# Refining a minibinder against a bacterial GIY-YIG protein

The target is a GIY-YIG domain-containing protein from bacteria.

Target sequence: MGARNYYVYLLTNKGNTVTYAGVTNDLARRIYEHKNKLIEGFTSKYNVNKLVYFEECNDINAAISREKQIKGGSRQDKINLINSSNPDWKDLSGDWD

Starting binder: MSKLEKVKREFADAEGVSYKKFDKASNKVLKKHGIKKPKDEEAYVKEVEKSLLKFAEEILNSI

In silico complex, binder last:
């Protein structure tokens, strides 16, 4: 059994007006699922499927705690986090699949 | 629960804010931008959904 990696990520809509935080052990598959509306809820309803931030961690409890921390942050906190690595708010999955 | 309340709870949950704070802030911003409630219910809910997406940054920054 190899080490498992976890990803905490932020999605936004085309207009960059709302965000959604999530955690997964397979980021590429999860983004594919969001973009193809295979996950019911807010993201499929409002087309929140542009990947603008992610970070990797190797501990599931740390990943879950980090996702809650990001989700509970202010709008400005989320903007600051995205701008730190992706100031142009590009879709970081643009050449995936 | 009304359709409008359900929509606002979806936005509040996604952004990690309380429904109470989101509802208060969104009402102020929607009123400021002329989104008025006297329309048939279904048309009003759709207009609110569109406006919540459009003005989300202003709403969330006021919380």
């Amino acid at each position: 059994m190899g080490a498992r990696n976890y990803y905490v990520y932020l999605l936004t809509n085309k207009g960059n007006t709302v965000t959604y935080a999530g955690v997964t052990n397979d980021l590429a598959r999860r983004i594919y699922e969001h973009k193809n509306k295979l996950i019911e809820g807010f993201t499929s309803k409002y087309n929140v499927n542009k990947l603008v931030y992610f970070e990797e961690c190797n501990d599931i409890n740390a990943a879950i705690s980090r996702e809650k921390q990001i989700k509970g942050g202010s709008r400005q906190d989320k903007i600051n986090l995205i701008n730190s690595s992706n100031p142009d708010w590009k879709d970081l999955s643009g050449d995936w699949d | 629960m009304s359709k409008l309340e359900k929509v606002k709870r979806e936005f509040a949950d996604a952004e990690g804010v309380s429904y109470k704070k989101f509802d208060k802030a969104s009402n102020k911003v929607l009123k400021k931008h002329g989104i008025k409630k006297p329309k048939d219910e279904e048309a009003y809910v759709k207009e609110v959904e569109k406006s919540l997406l459009k003005f989300a940054e202003e709403i969330l920054n006021s919380i």

Every structure and every change in binding described here comes from computation, not from measurement.

## Step 1: F11->Y and E49->R

On the binder's first helix, F11 nestles against target V18, F42 and Y46. On its third, E49 forms a salt bridge with target K45 and both touches and hydrogen-bonds to Y46.

The pair is computed to be strongly unfavorable, and no reliable bound arrangement emerges. Tyrosine may push a hydroxyl into a greasy patch, while arginine would face the like charge of target K45. Either could be responsible.

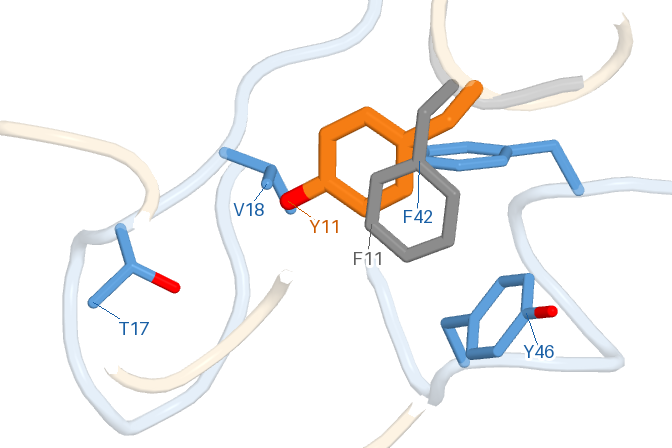
F11->Y overlaid on the earlier pose, with the old side chain gray, the new one orange and target T17, V18, F42 and Y46 blue. The close-ups each come from a single predicted structure, whose polar contacts are dashed; the text goes by what most predictions agree on, which may be fewer bonds.

## Step 2: V7->Y and A14->T

In binder helix 1, V7 grazes target K45 and Y46, and A14 rests against target F42. This variant ranks far worse than the start and cannot be placed with confidence. Both side chains grow, so crowding is plausible.

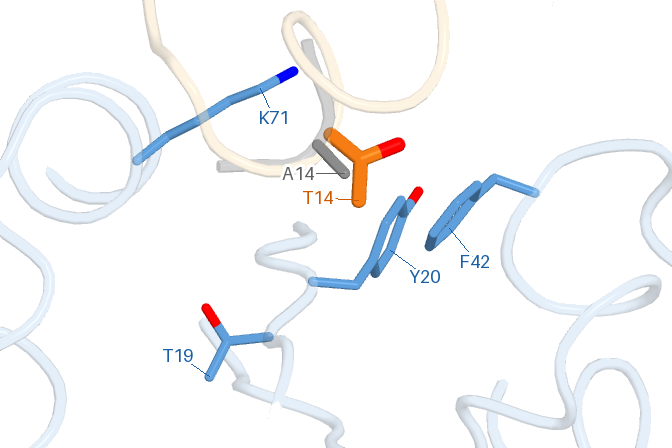
A14->T beside target T19, Y20, F42 and K71.

## Step 3: G16->V

Binder G16 lies in a loop, just within reach of target K71 and G72. Valine is predicted to weaken binding greatly, leaving the complex uncertain. The loop may need a backbone shape that glycine adopts easily, or may lack room for a branched side chain.

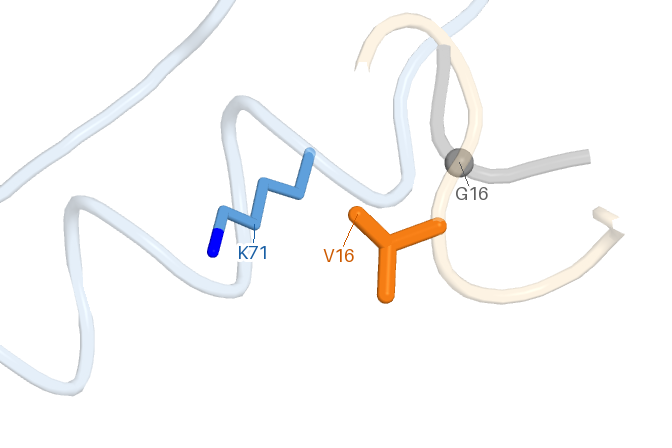
G16->V near target K71.

## Step 4: V7->I

Binder V7, in glancing contact with target K45 and Y46, gains a carbon. The predicted effect is neutral, and the starting design remains the current lead. Isoleucine brushes the same residues just as lightly, apparently burying little extra surface.

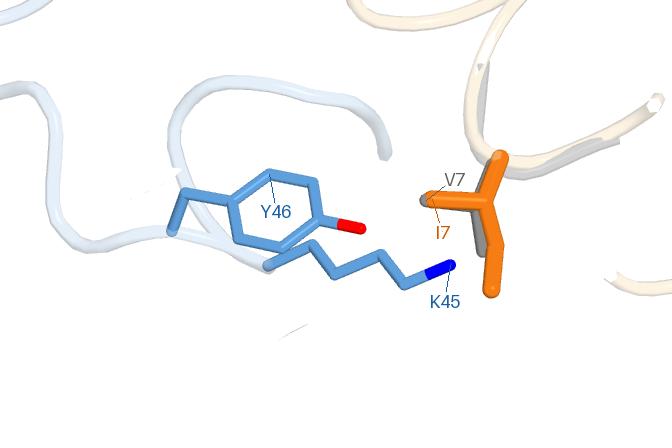
V7->I beside target K45 and Y46.

## Step 5: E15->Q

E15, in binder helix 1, hydrogen-bonds to the backbone and side chain of target T19. It also makes a salt bridge and a backbone hydrogen bond with target K78.

Glutamine comes out far ahead in the prediction and joins the current lead. The salt bridge goes, but the hydrogen bonds stay and Q15 now lies against target V18. A neutral amide probably costs less than a charged carboxylate to pull out of water beside this hydrophobic residue.

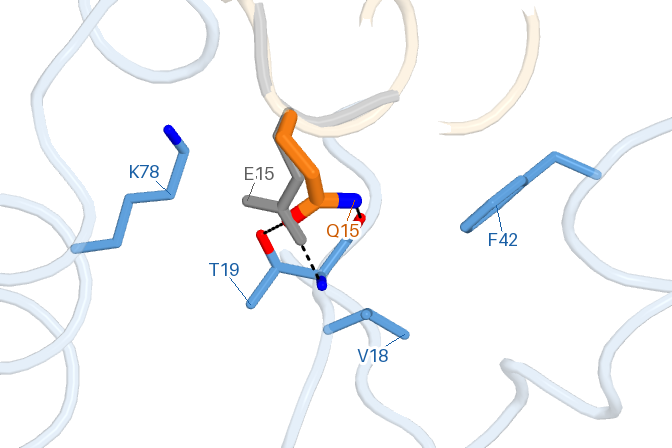
E15->Q among target V18, T19, F42 and K78.

## Step 6: F11->N and N61->Y

Binder F11 covers target V18, F42 and Y46, whereas N61, in binder helix 3, only skims target R75. The predicted effect is strongly negative, with no dependable model of the complex. Trading the ring for a small polar group is the likelier cause, though the substitutions are not tested apart.

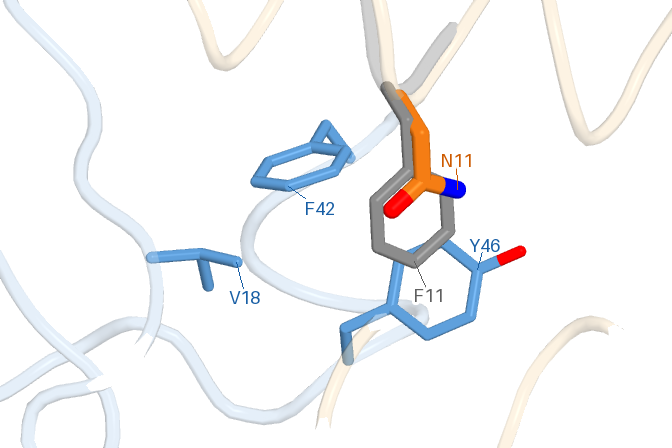
F11->N overlaid on the earlier pose, with target V18, F42 and Y46.

## Step 7: A56->S and N61->Q

In binder helix 3, A56 sits against target T17, and N61 lightly meets target R75. The variant ranks about level with the current lead and is not kept.

S56 adds a hydrogen bond to the target T17 backbone, Q61 grazes target Q76, and binder E57 exchanges packing for a salt bridge with target R75. The new polar bonds may merely repay those lost with water.

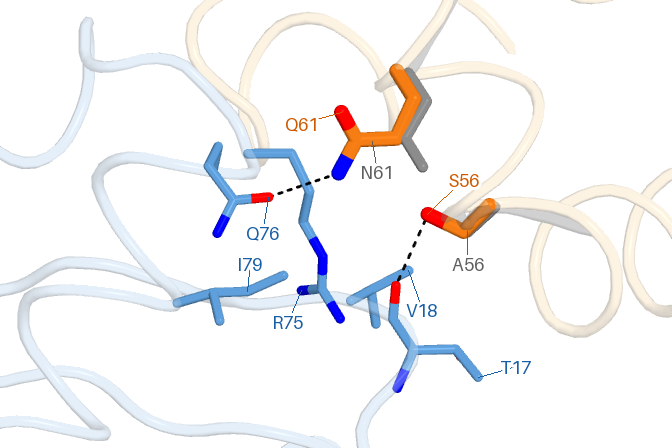
A56->S and N61->Q with target T17, V18, R75, Q76 and I79.

## Step 8: Q15->L and L53->Y

Binder Q15 touches target V18 and hydrogen-bonds to T19 and K78. L53, in binder helix 3, leans on target V18 and Y46 and makes a backbone hydrogen bond to T17.

Together the substitutions are predicted to weaken binding sharply, and the binder's placement becomes unclear. Leucine cannot reproduce the amide's hydrogen bonds, and tyrosine may be too large for position 53.

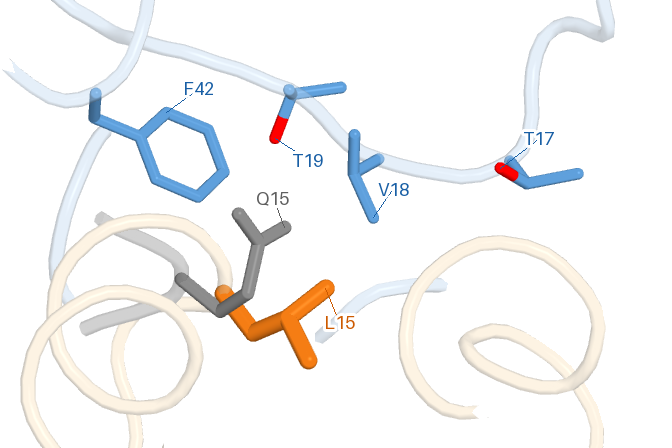
Q15->L overlaid on the earlier pose, with target T17, V18, T19 and F42.

## Step 9: V7->Y

Binder V7, at the fringe of target K45 and Y46, now becomes tyrosine without a partner substitution. The result ranks worse than the current lead.

Y7 presses on target K45, and binder E10 loses its salt bridge there. Binder Q15 drops a hydrogen bond to target T19, binder E49 bonds to target Y46 through backbone instead, and binder E57 gains a salt bridge with target R75. The ring seems to disturb its neighbors. This setback is milder than step 2, hinting that A14->T contributed there, although the lead has since changed.

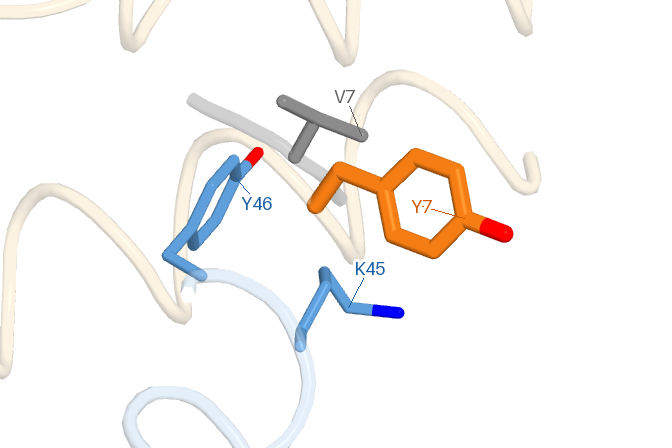
V7->Y beside target K45 and Y46.

## Step 10: L53->S and A56->L

Binder L53 contacts target T17, V18 and Y46, and binder A56 fits against T17. The combination comes out far behind in the prediction, without a trustworthy complex. Serine probably gives up hydrophobic packing, while leucine may overfill alanine's space.

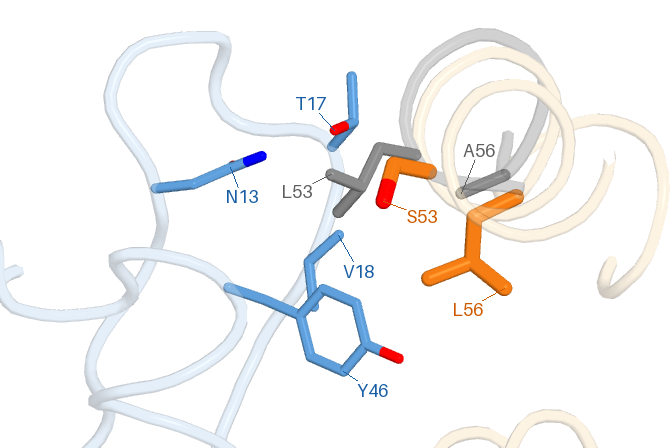
L53->S and A56->L with target N13, T17, V18 and Y46.

## Step 11: D13->K and E49->D

D13, in binder helix 1, forms a salt bridge with target K71, while binder E49 engages target K45 and Y46. This step is computed to be unfavorable.

K13 scarcely reaches target K71. D49 keeps the salt bridge and hydrogen bond but packs against target K45 instead of Y46. Binder E10 gains contact with target F42, yet binder Q15 loses a hydrogen bond to target T19, and binder L53 and A56 lose contacts with target T17. Charge repulsion, the shorter acid or both may shift the binder.

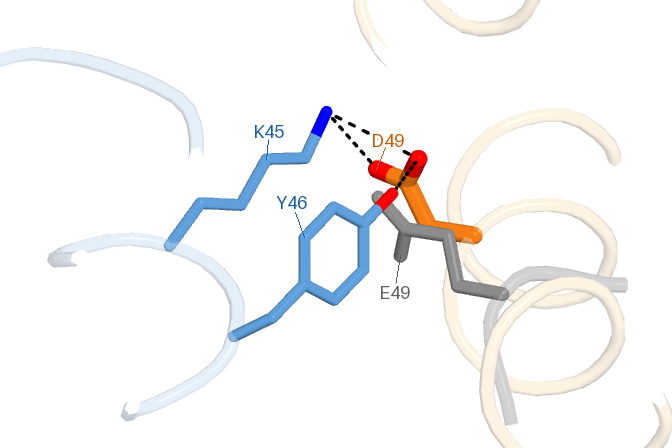
E49->D beside target K45 and Y46.

## Step 12: E10->D and D13->N

These acids in binder helix 1 form salt bridges, E10 with target K45 and D13 with target K71. The predicted effect is positive, and both substitutions enter the current lead.

Neither bridge survives: D10 only brushes target F42, and N13 only brushes target K71. The contacts do not explain the gain, but they suggest that these bridges are dispensable.

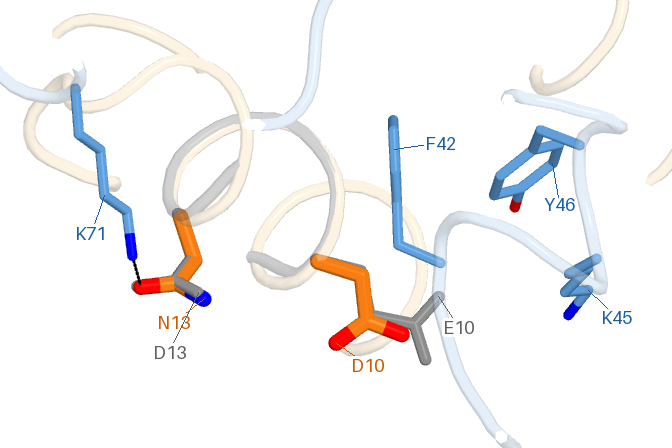
E10->D and D13->N with target F42, K45, Y46 and K71.

## Step 13: S26->F

S26, in binder helix 2, has no lasting contact with the target. Phenylalanine here is predicted to weaken binding.

It makes no steady contact either, but binder Q15 loses its packing against target V18, and binder E49 its packing and hydrogen bond with target Y46. The bulky ring may act indirectly, by altering how the helices sit together.

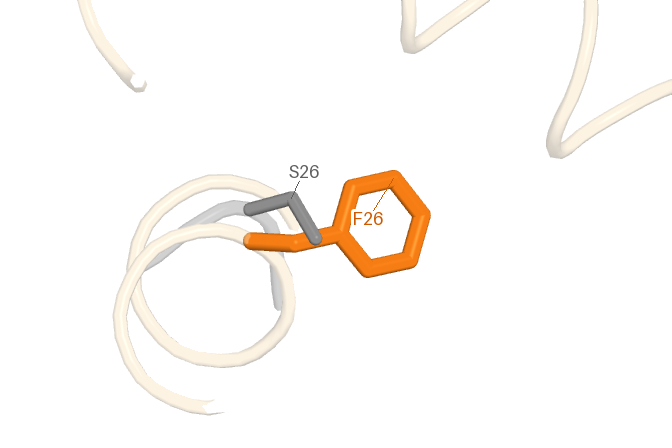
S26->F, with no target residue close enough to be drawn.

## Step 14: P38->E and E57->D

Binder P38 occupies a loop without stable target contact, and E57, in binder helix 3, lies along target R75. The pair ranks better and is carried forward.

D57 forms a salt bridge with target R75, while E38 stays out of the interface. The shorter acid may position its charge more suitably, though an effect of the loop substitution cannot be excluded.

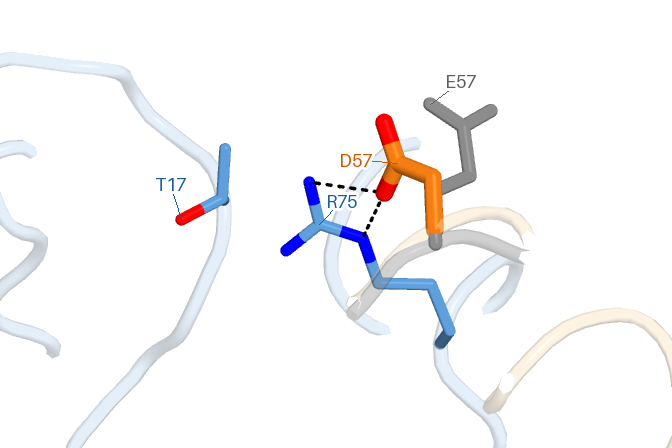
E57->D with target T17 and R75.

## Step 15: Q15->N

Binder Q15, which engages target V18, T19 and K78, is shortened by one carbon. The predicted effect is large and negative.

N15 makes only faint contact with target T19, K71, G73 and K78. Since the amide is retained, reach is the likely issue: asparagine seems too short to make glutamine's hydrogen bonds.

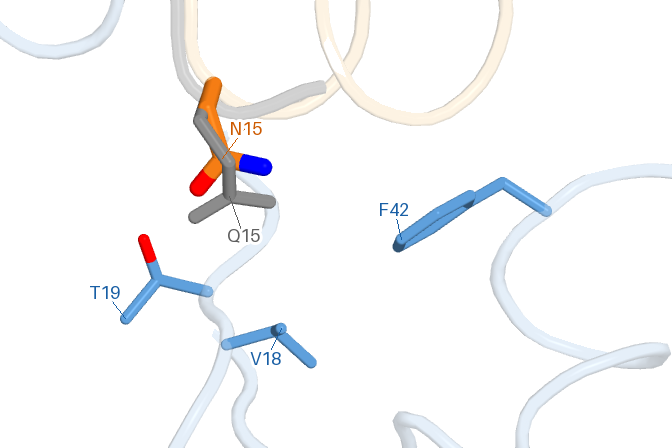
Q15->N near target V18, T19 and F42.

## Step 16: F11->K and D57->E

Binder F11 sits on target V18, F42 and Y46, and binder D57 pairs with target R75. The variant falls far behind in the prediction, with no convincing placement. Earlier leads tolerate glutamate at 57, so suspicion falls mainly on lysine's charge entering the hydrophobic patch.

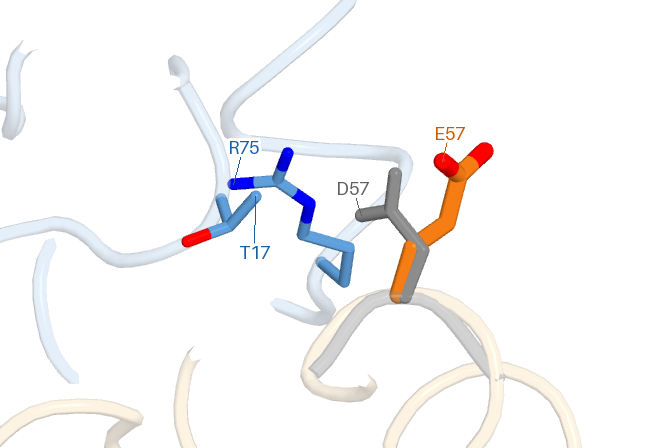
D57->E overlaid on the earlier pose, with target T17 and R75.

## Step 17: F11->Y and Q15->S

Binder F11 and Q15 share target V18, with the former also meeting F42 and Y46 and the latter T19 and K78. Replacing both is computed to be highly unfavorable, and the bound geometry is unresolved. Serine probably falls short of target T19, as asparagine does, so tyrosine's own cost remains unknown.

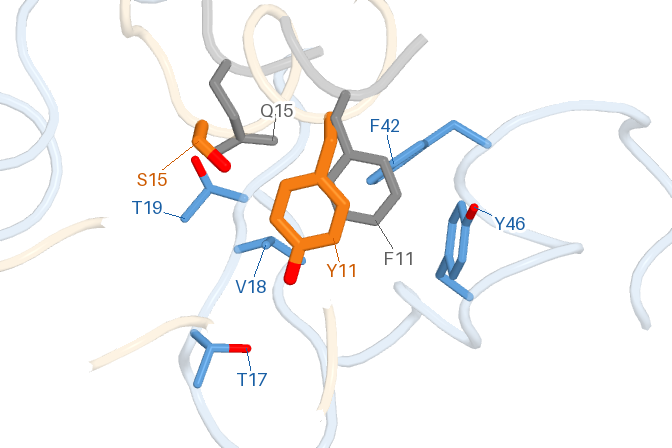
F11->Y and Q15->S with target T17, V18, T19, F42 and Y46.

## Step 18: V48->L and N61->D

In binder helix 3, V48 makes no persistent target contact and N61 grazes target R75. Predicted binding is essentially unchanged, so the current lead stands.

D61 takes over the salt bridge with target R75, leaving binder D57 simply resting against it. A hydrogen bond that binder N13 makes to target K71 in the current lead also disappears. Relocating a bridge appears to add little.

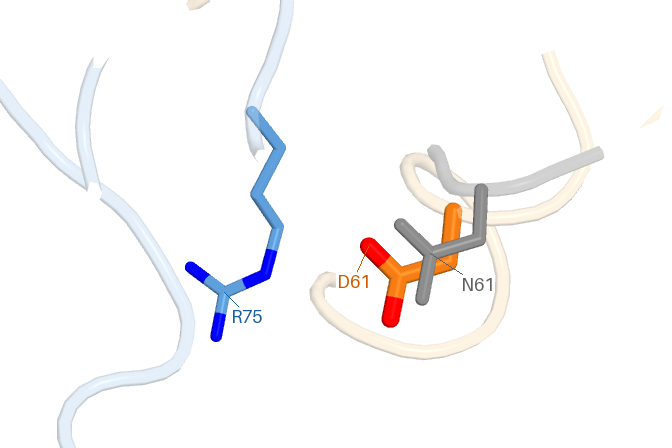
N61->D beside target R75.

## Step 19: A14->M and G16->Q

Binder A14 abuts target F42, and binder G16 passes close to target K71 and G72. This design ranks far worse and yields no credible complex. As in steps 2 and 3, larger side chains may crowd the target or strain the loop.

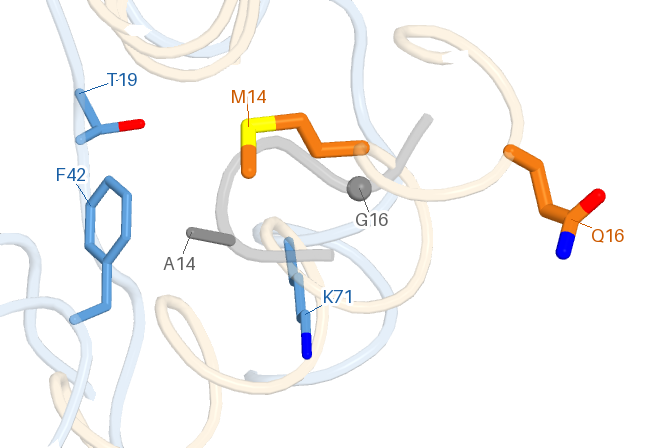
A14->M and G16->Q overlaid on the earlier pose, with target T19, F42 and K71.

## The final design

The best design is the lead from step 14. It carries E10->D, D13->N, E15->Q, P38->E and E57->D, ranks far better than the start, and has a confidently predicted interface.

Final sequence: MSKLEKVKRDFANAQGVSYKKFDKASNKVLKKHGIKKEKDEEAYVKEVEKSLLKFADEILNSI

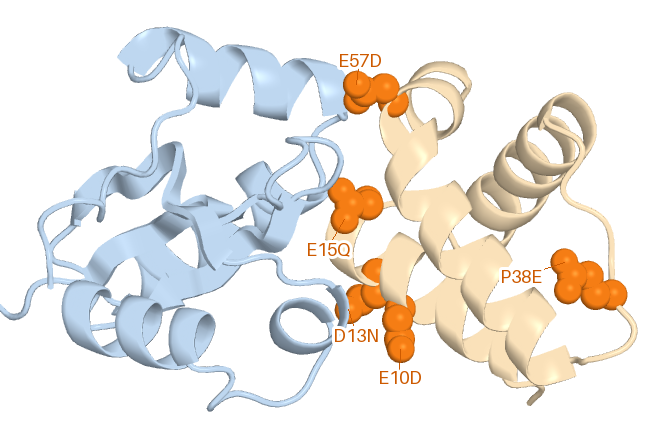
The final complex, with the target pale blue, the binder pale orange and side chains that differ from the start as orange spheres.

## What this target wants from a binder

The predictions favor hydrophobic cover for target V18, F42 and Y46, supplied by binder F11 and L53, with a small A14 alongside and glycine at 16. Every variant altering these positions fares much worse, although only G16 is changed alone. The clearest preference is glutamine at binder position 15, neutral yet long enough to hydrogen-bond to target T19.

Around this center, the favored design pairs binder E49 with target K45 and Y46, binder N13 with target K71, and binder D57 and L60 with target R75. A small residue at binder position 56, alanine or serine, suits target T17.

The predictions argue against polar or charged replacements in the hydrophobic center, shorter side chains at binder position 15, and bulky rings at binder positions 7 and 26. They also give little reason to pursue salt bridges for their own sake, since predicted binding can improve when one is lost.